# Designing a minibinder against a Bradyrhizobium WGR domain-containing protein

The target is a WGR domain-containing protein from Bradyrhizobium valentinum.

Target sequence: MRSADVQEGFYYEKANRRGWLRLAVKVRGDTVTYIDFTGIGECTGFGRWAQRRLTLAEARAEFPREVAKISEQIAIVSAKAEATNFRARHS

Starting binder: SMATIERLQSLSRQIVEARRRGASSERIQRLLSEYDRVLDEVAAEFAGDDPEERESLKKQTRANLILDIELVLRQ

In silico complex, binder last:
């Protein structure tokens, strides 16, 4: 698929690598910001990376351990963003 | 594997804490050496025989560690 066809809020599984999931969190043109087990990332060509799209419910049912790891990263990334924004507003 | 990912995350936390506490350069280097070894294992597992994907995964993962260190040192 094209990166512009990537939908925010969906999980994507890597082509030919079962269980490597990325949660798409922002799409800007051909650039996708995502969260995976390593944390936050950004790339172009996301549509070539992904083989299928999954809802949270589908991802949790098929890949419960992988989704749990991504959920941990979501919480961490969110906390970092809040800390950064707080400091920027109060500097 | 999940165990390998958990080991990597544990090392990341240890490195961030060591930097926060001002641990010795020797302590930091030992942790970074082990972190890099475990990261290679994760990259091999996830990216297989694709060297470009391996380097991309390692680079992204280290970038997140660097941001964590940067955040804690700005305290």
């Amino acid at each position: 698929m094209r990166s512009a066809d990537v939908q925010e809020g969906f999980y994507y599984e890597k082509a030919n690598r079962r269980g490597w999931l990325r949660l798409a969190v922002k799409v800007r043109g051909d650039t996708v910001t995502y969260i995976d087990f390593t944390g936050i990332g950004e790339c172009t060509g996301f549509g070539r990376w992904a083989q299928r799209r999954l809802t949270l419910a589908e991802a949790r049912a098929e890949f419960p351990r992988e989704v749990a790891k991504i959920s941990e990263q979501i919480a961490i990334v969110s906390a970092k963003a809040e800390a950064t924004n707080f400091r920027a507003r109060h500097s | 594997s999940m165990a390998t990912i958990e080991r990597l995350q544990s090392l990341s936390r240890q490195i961030v804490e060591a930097r926060r506490r001002g641990a010795s350069s020797e302590r930091i280097q030992r942790l970074l050496s082990e972190y890099d070894r475990v990261l290679d294992e994760v990259a091999a597992e996830f990216a297989g025989d694709d060297p470009e994907e391996r380097e991309s995964l390692k680079k992204q993962t280290r970038a997140n560690l660097i941001l964590d260190i940067e955040l804690v040192l700005r305290q």

All structures and binding effects here are computer predictions, not measurements.

## The third helix and its neighbors

Round 1. Once Glu53→Leu + Leu71→Met is introduced, the predicted interaction with the target weakens. The binder's Glu53, in helix 3, lies against target Lys14 and Trp20 and hydrogen-bonds to Trp49, while Leu71, farther along, only grazes target Lys80 and Thr84. The variant cannot be placed reliably. Leucine cannot make that hydrogen bond, which may contribute, and the starting design remains the incumbent.

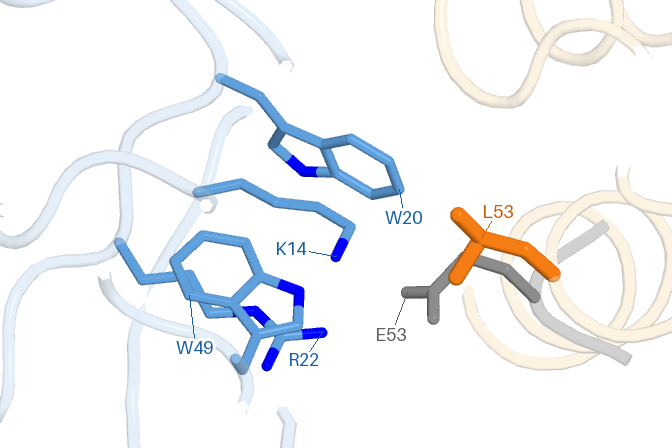
Glu53→Leu near target Lys14, Trp20, Arg22 and Trp49, with the old side chain gray, the new one orange and target residues blue. These views use one predicted model apiece and draw its polar contacts as dashes; the text goes by what most predictions agree on, which may be fewer bonds.

Round 2. Leu57→Phe + Gln60→Lys, both in helix 3, yields a much tighter predicted binder. Phe57 keeps leucine's contacts with target Trp20 and Phe37 and also reaches Thr38. Gln60 touches target Gly41 and hydrogen-bonds to the Ile40 backbone, whereas Lys60 lies along Tyr34, Ile40 and Gly41, salt-bridges to Asp36 and hydrogen-bonds to Thr38. A broader ring and a long, positive side chain plausibly suit this aromatic and acidic surface. Both substitutions enter the incumbent.

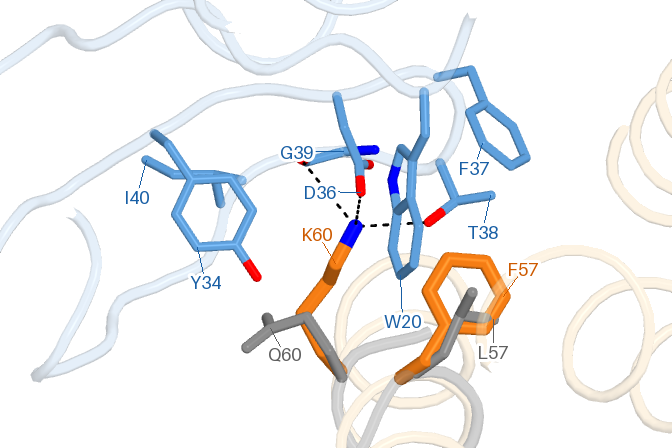
Gln60→Lys and Leu57→Phe with target Trp20, Tyr34, Asp36, Phe37 and Thr38.

Round 3. The Leu8→Val + Ala47→Ser variant roughly keeps the incumbent's predicted strength. In helix 1, Leu8 only brushes target Thr38, and valine has no lasting contact. In helix 2, position 47 trades a faint touch on target Trp20 for one on Arg17. Both sites look peripheral, although binder Val42 and Phe57 lose target Phe37, and Glu53 loses Trp20. Neither substitution is kept.

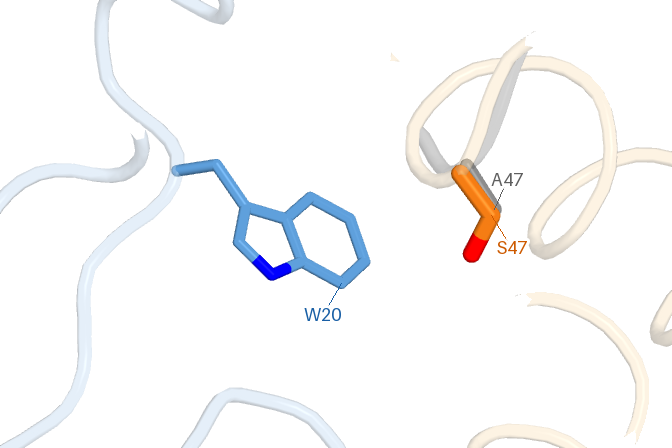
Ala47→Ser beside target Trp20.

Round 4. With Phe46→Leu + Leu71→Phe, the modelled interaction strengthens. Leu46, in helix 2, covers target Trp20 and Phe37 as phenylalanine does, and makes a backbone hydrogen bond to Arg17. Phe71 extends leucine's contact with target Lys80 to Ala83, and binder Ile5 picks up target Lys69. The ring may cover the target helix better, though the credit cannot be divided. Both substitutions carry forward.

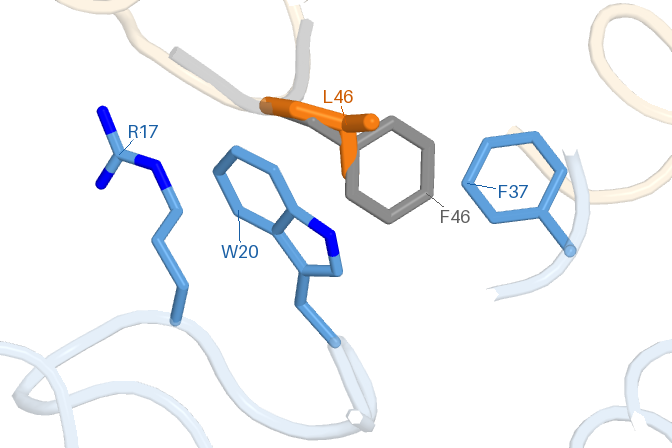
Phe46→Leu with target Arg17, Trp20 and Phe37.

## Around the target's Asp36–Gly39 loop

Round 5. Phe57→Leu + Lys60→Gln gives a far looser binder in the prediction. This reverses round 2 on a newer background. Leu57 no longer reaches target Thr38, and Gln60 retains only Gly41, giving up the salt bridge to Asp36. Binder Thr61 also loses its hydrogen bond to target Thr38. That supports the pair's importance without separating its members, and the incumbent stands.

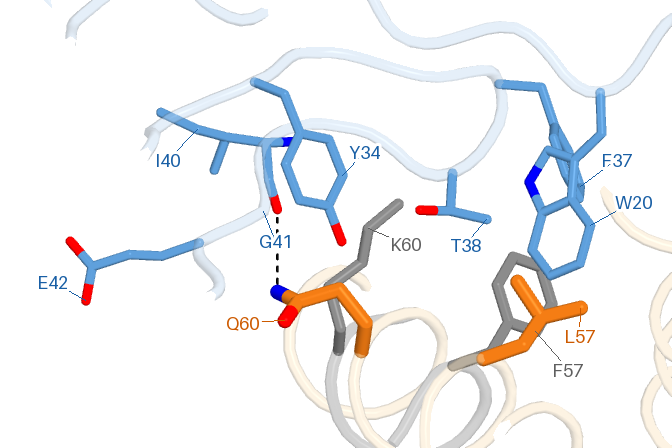
Lys60→Gln and Phe57→Leu with target Trp20, Tyr34, Phe37, Thr38 and Ile40.

Round 6. The Glu6→Phe + Phe57→Tyr variant loses a great deal of predicted strength. Phe6, in helix 1, rests on target Arg65 and Lys69 but cannot replace glutamate's salt bridge to Lys69. Tyr57 leaves target Trp20 and Phe37 and merely skims Asp36 and Thr38, perhaps because its hydroxyl fits poorly there. Either change could be costly, and both are dropped.

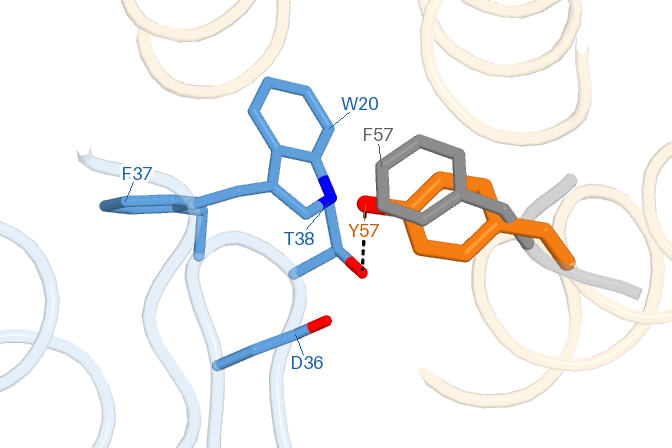
Phe57→Tyr with target Trp20, Asp36, Phe37 and Thr38.

Round 7. Once Lys60→Ile + Phe71→Glu is introduced, the computed interaction weakens sharply. No dependable pose emerges, so only the old contacts offer clues. Isoleucine lacks the charge and hydrogen-bond donor that Lys60 offers target Asp36 and Thr38, while glutamate removes the ring lying over target Lys80 and Ala83. The incumbent stays.

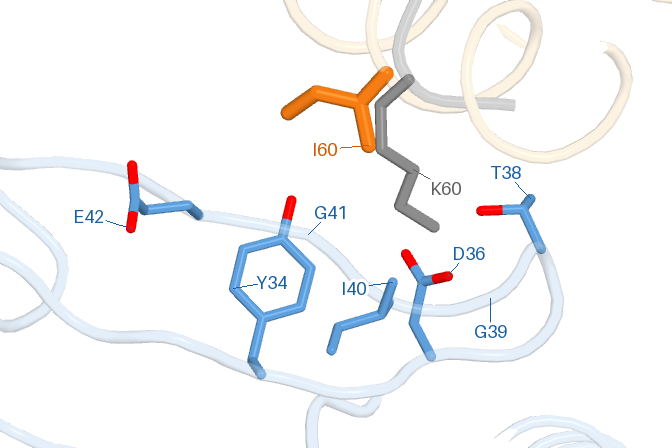
Lys60→Ile near target Tyr34, Asp36, Thr38 and Ile40.

## Facing the target's Lys69 and Lys80

Round 8. Glu6→Asp + Leu67→Ser yields what is predicted to be a tighter binder. The shorter Asp6 keeps the salt bridge to target Lys69, though it no longer nestles against that side chain. In helix 3, Leu67 hardly meets target Lys80, whereas Ser67 hydrogen-bonds to it. A small polar group seems a reasonable partner for that lysine, but neither substitution is tested alone. Both join the incumbent.

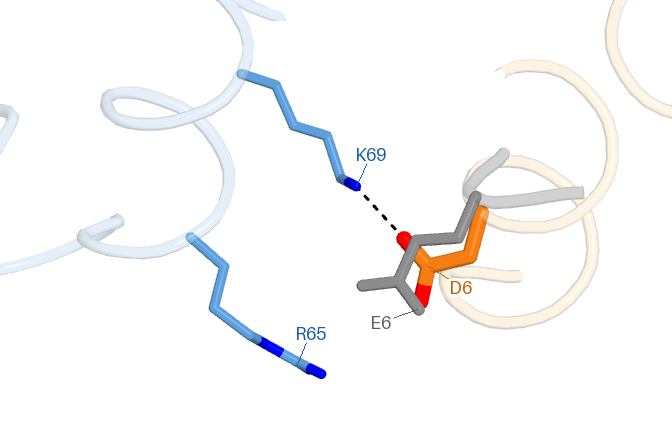
Glu6→Asp with target Arg65 and Lys69.

Round 9. The Gln9→Leu + Asp68→Asn variant is expected to match the incumbent's strength, more or less. In helix 1, Gln9 hydrogen-bonds to target Lys69 and the Phe37 backbone, and leucine substitutes nonpolar contact with both residues. In helix 3, Asn68 turns the salt bridge to target Lys80 into a hydrogen bond. These may be fair trades or offsetting effects, and neither is adopted.

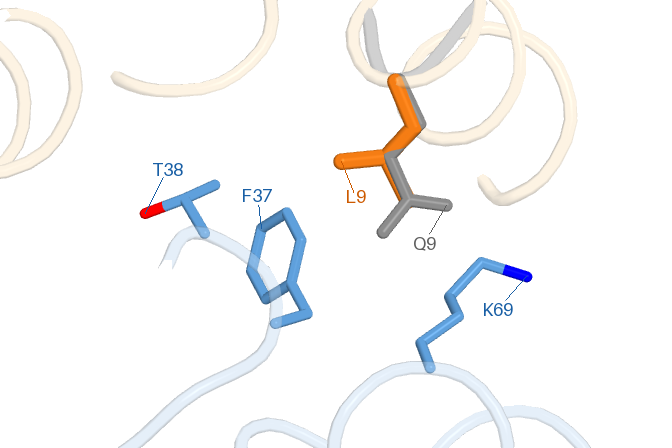
Gln9→Leu with target Phe37, Thr38 and Lys69.

## The surface from target Trp20 to Glu42

Round 10. With Leu46→Gln + Thr61→Ile, the predicted interaction weakens greatly, and the binder finds no trustworthy position. Glutamine puts a polar group where Leu46 meets target Trp20 and Phe37. Isoleucine removes the hydroxyl of Thr61, in helix 3, which hydrogen-bonds to target Thr38. Either could explain the loss, and the incumbent is retained.

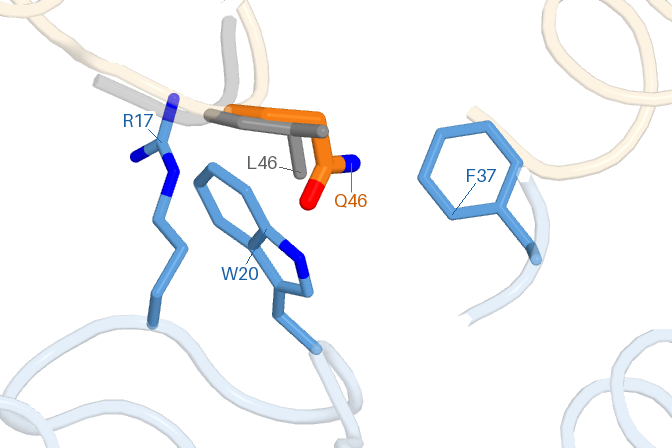
Leu46→Gln near target Arg17, Trp20 and Phe37.

Round 11. Leu46→Trp + Lys60→Trp produces a looser modelled binder. Trp46 spreads over target Arg17, Gly19, Trp20 and Phe37 but loses the backbone hydrogen bond to Arg17. Trp60 shifts to target Gly41 and Glu42, hydrogen-bonding to the latter's backbone and abandoning Asp36 and Thr38. Extra bulk apparently does not repay the lost polar contacts, so the pair is discarded.

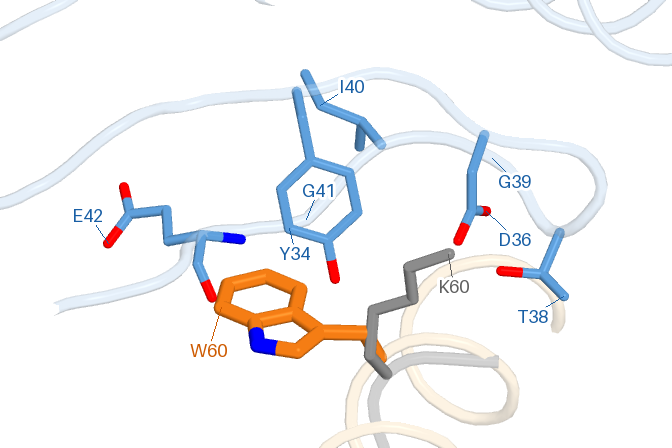
Lys60→Trp with target Asp36, Thr38, Gly41 and Glu42.

Round 12. The Leu46→Asp + Lys60→Glu variant falls far below the incumbent in predicted strength. Asp46 gains a salt bridge to target Arg17 and keeps Trp20, but lets go of Phe37. Glu60 only grazes target Ile40, Gly41 and Glu42, and its negative charge is probably unwelcome near Asp36 and Glu42. The new salt bridge does not rescue the pair, and neither substitution is kept.

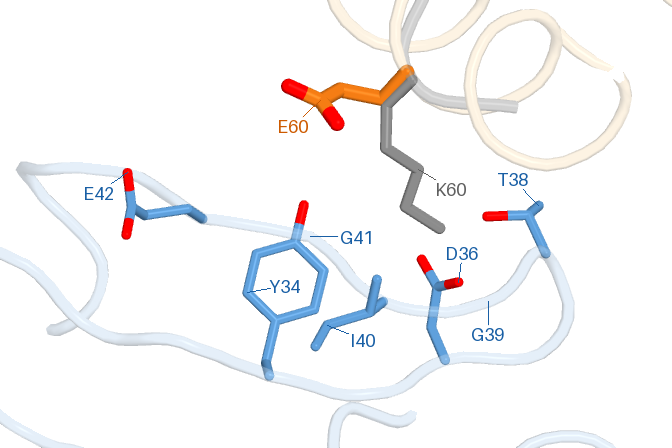
Lys60→Glu with target Asp36, Ile40, Gly41 and Glu42.

Round 13. Once Leu8→Met + Ser67→Val is introduced, the computed interaction weakens. Met8 reaches target Phe37, where leucine just brushes Thr38. Val67 cannot donate or accept a side-chain hydrogen bond and makes only faint contact with target Lys80, much like the earlier leucine. This fits round 8 in suggesting a role for serine's hydroxyl, although binder Lys60, Asn64 and Phe71 also shed contacts. The incumbent holds.

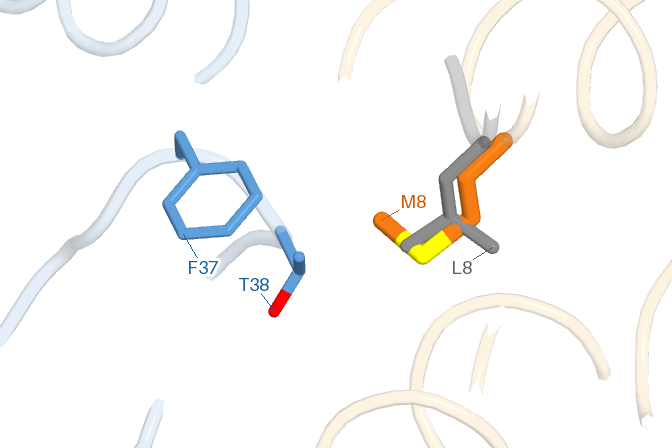
Leu8→Met with target Phe37 and Thr38.

Round 14. Leu46→Gln + Phe57→Leu yields a binder predicted to be looser. Gln46 preserves leucine's contacts with target Arg17, Trp20 and Phe37, while Leu57 keeps Trp20 but loses Phe37 and Thr38. Since Gln46 can sit in a stable pose here, the larger loss in round 10 may owe much to Thr61→Ile. Likewise, the steeper drop in round 5 hints at the value of Lys60, though the backgrounds differ. The incumbent is unchanged.

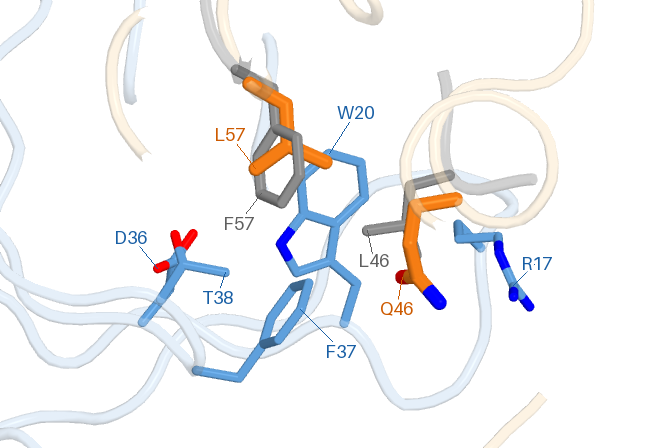
Leu46→Gln and Phe57→Leu with target Arg17, Trp20, Phe37 and Thr38.

Round 15. The Lys60→Phe + Phe71→Tyr variant loses predicted strength against the incumbent. Like tryptophan, Phe60 settles on target Gly41 and Glu42 and forfeits lysine's bonds to Asp36, Thr38 and the Gly39 backbone. Binder Thr61 again loses its hydrogen bond to target Thr38, suggesting that Lys60 helps hold this region in register. Tyr71 keeps target Ala79 and Lys80 but loses Ala83. Neither substitution carries forward.

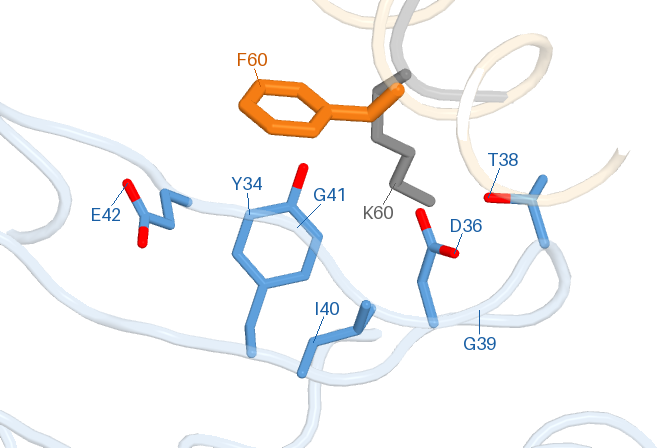
Lys60→Phe with target Asp36, Thr38, Gly41 and Glu42.

Round 16. With Ala47→Leu + Glu53→Val, the modelled interaction weakens drastically, leaving no reliable pose. Valine cannot reproduce Glu53's salt bridge to target Lys14 or its hydrogen bond to Trp49. Leucine may also crowd the spot where Ala47 skirts target Arg17 and Trp20. As in round 1, a nonpolar residue at 53 accompanies the loss of the pose, and the incumbent stays.

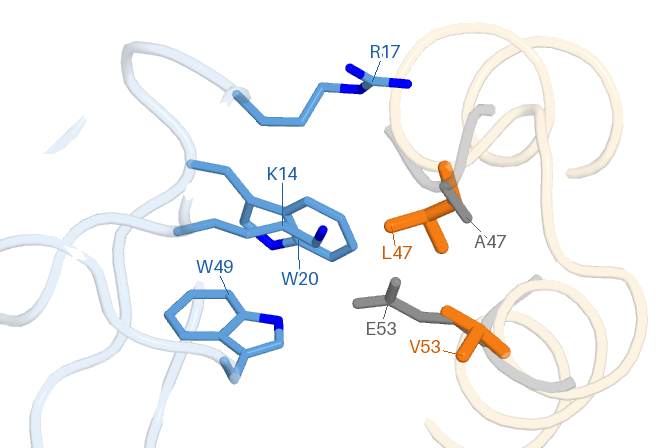
Glu53→Val and Ala47→Leu, with the variant overlaid on the earlier design's pose, near target Lys14, Arg17, Trp20 and Trp49.

## The whole interface

The best design overall is the incumbent from round 8, carrying Glu6→Asp + Phe46→Leu + Leu57→Phe + Gln60→Lys + Leu67→Ser + Leu71→Phe. It is predicted to bind far better than the start, and its interface is modelled with confidence.

Final binder: SMATIDRLQSLSRQIVEARRRGASSERIQRLLSEYDRVLDEVAAELAGDDPEERESFKKKTRANLISDIEFVLRQ

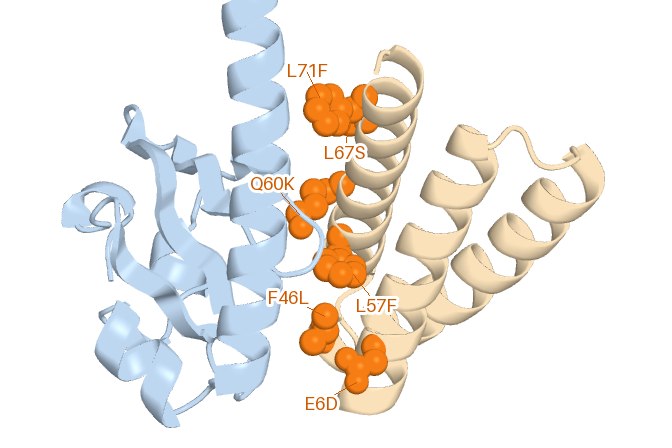
The whole final complex, with the target pale blue, the binder pale orange and side chains that differ from the start as orange spheres.

The predictions favor a binder that grips the target's Asp36–Gly39 loop with helix 3, though every substitution was judged as part of a pair. Binder position 60 is best served by lysine, whose chain lies along target Tyr34 and Ile40 while it salt-bridges to Asp36. Beside it, binder Thr61 hydrogen-bonds to target Thr38, and Asn64 to the Ile40 backbone. Target Trp20 and Phe37 favor nonpolar cover from phenylalanine at binder position 57 and leucine at 46.

Around this center, the models favor acids facing the target's lysines: binder Glu53 for Lys14, and Asp6 for Lys69. Target Lys80 suits a small hydrogen-bonding residue at binder position 67, an aspartate or possibly asparagine at 68, and phenylalanine at 71, which also covers target Ala79 and Ala83. Binder positions 8, 9 and 47 appear to tolerate some modest changes.

The predictions argue against trading Lys60 for a neutral, aromatic or acidic residue, making positions 53, 61 or 67 nonpolar, and putting leucine or tyrosine at 57. They also give no support to a polar residue or tryptophan at 46, or to replacing the acid at 6 with a ring.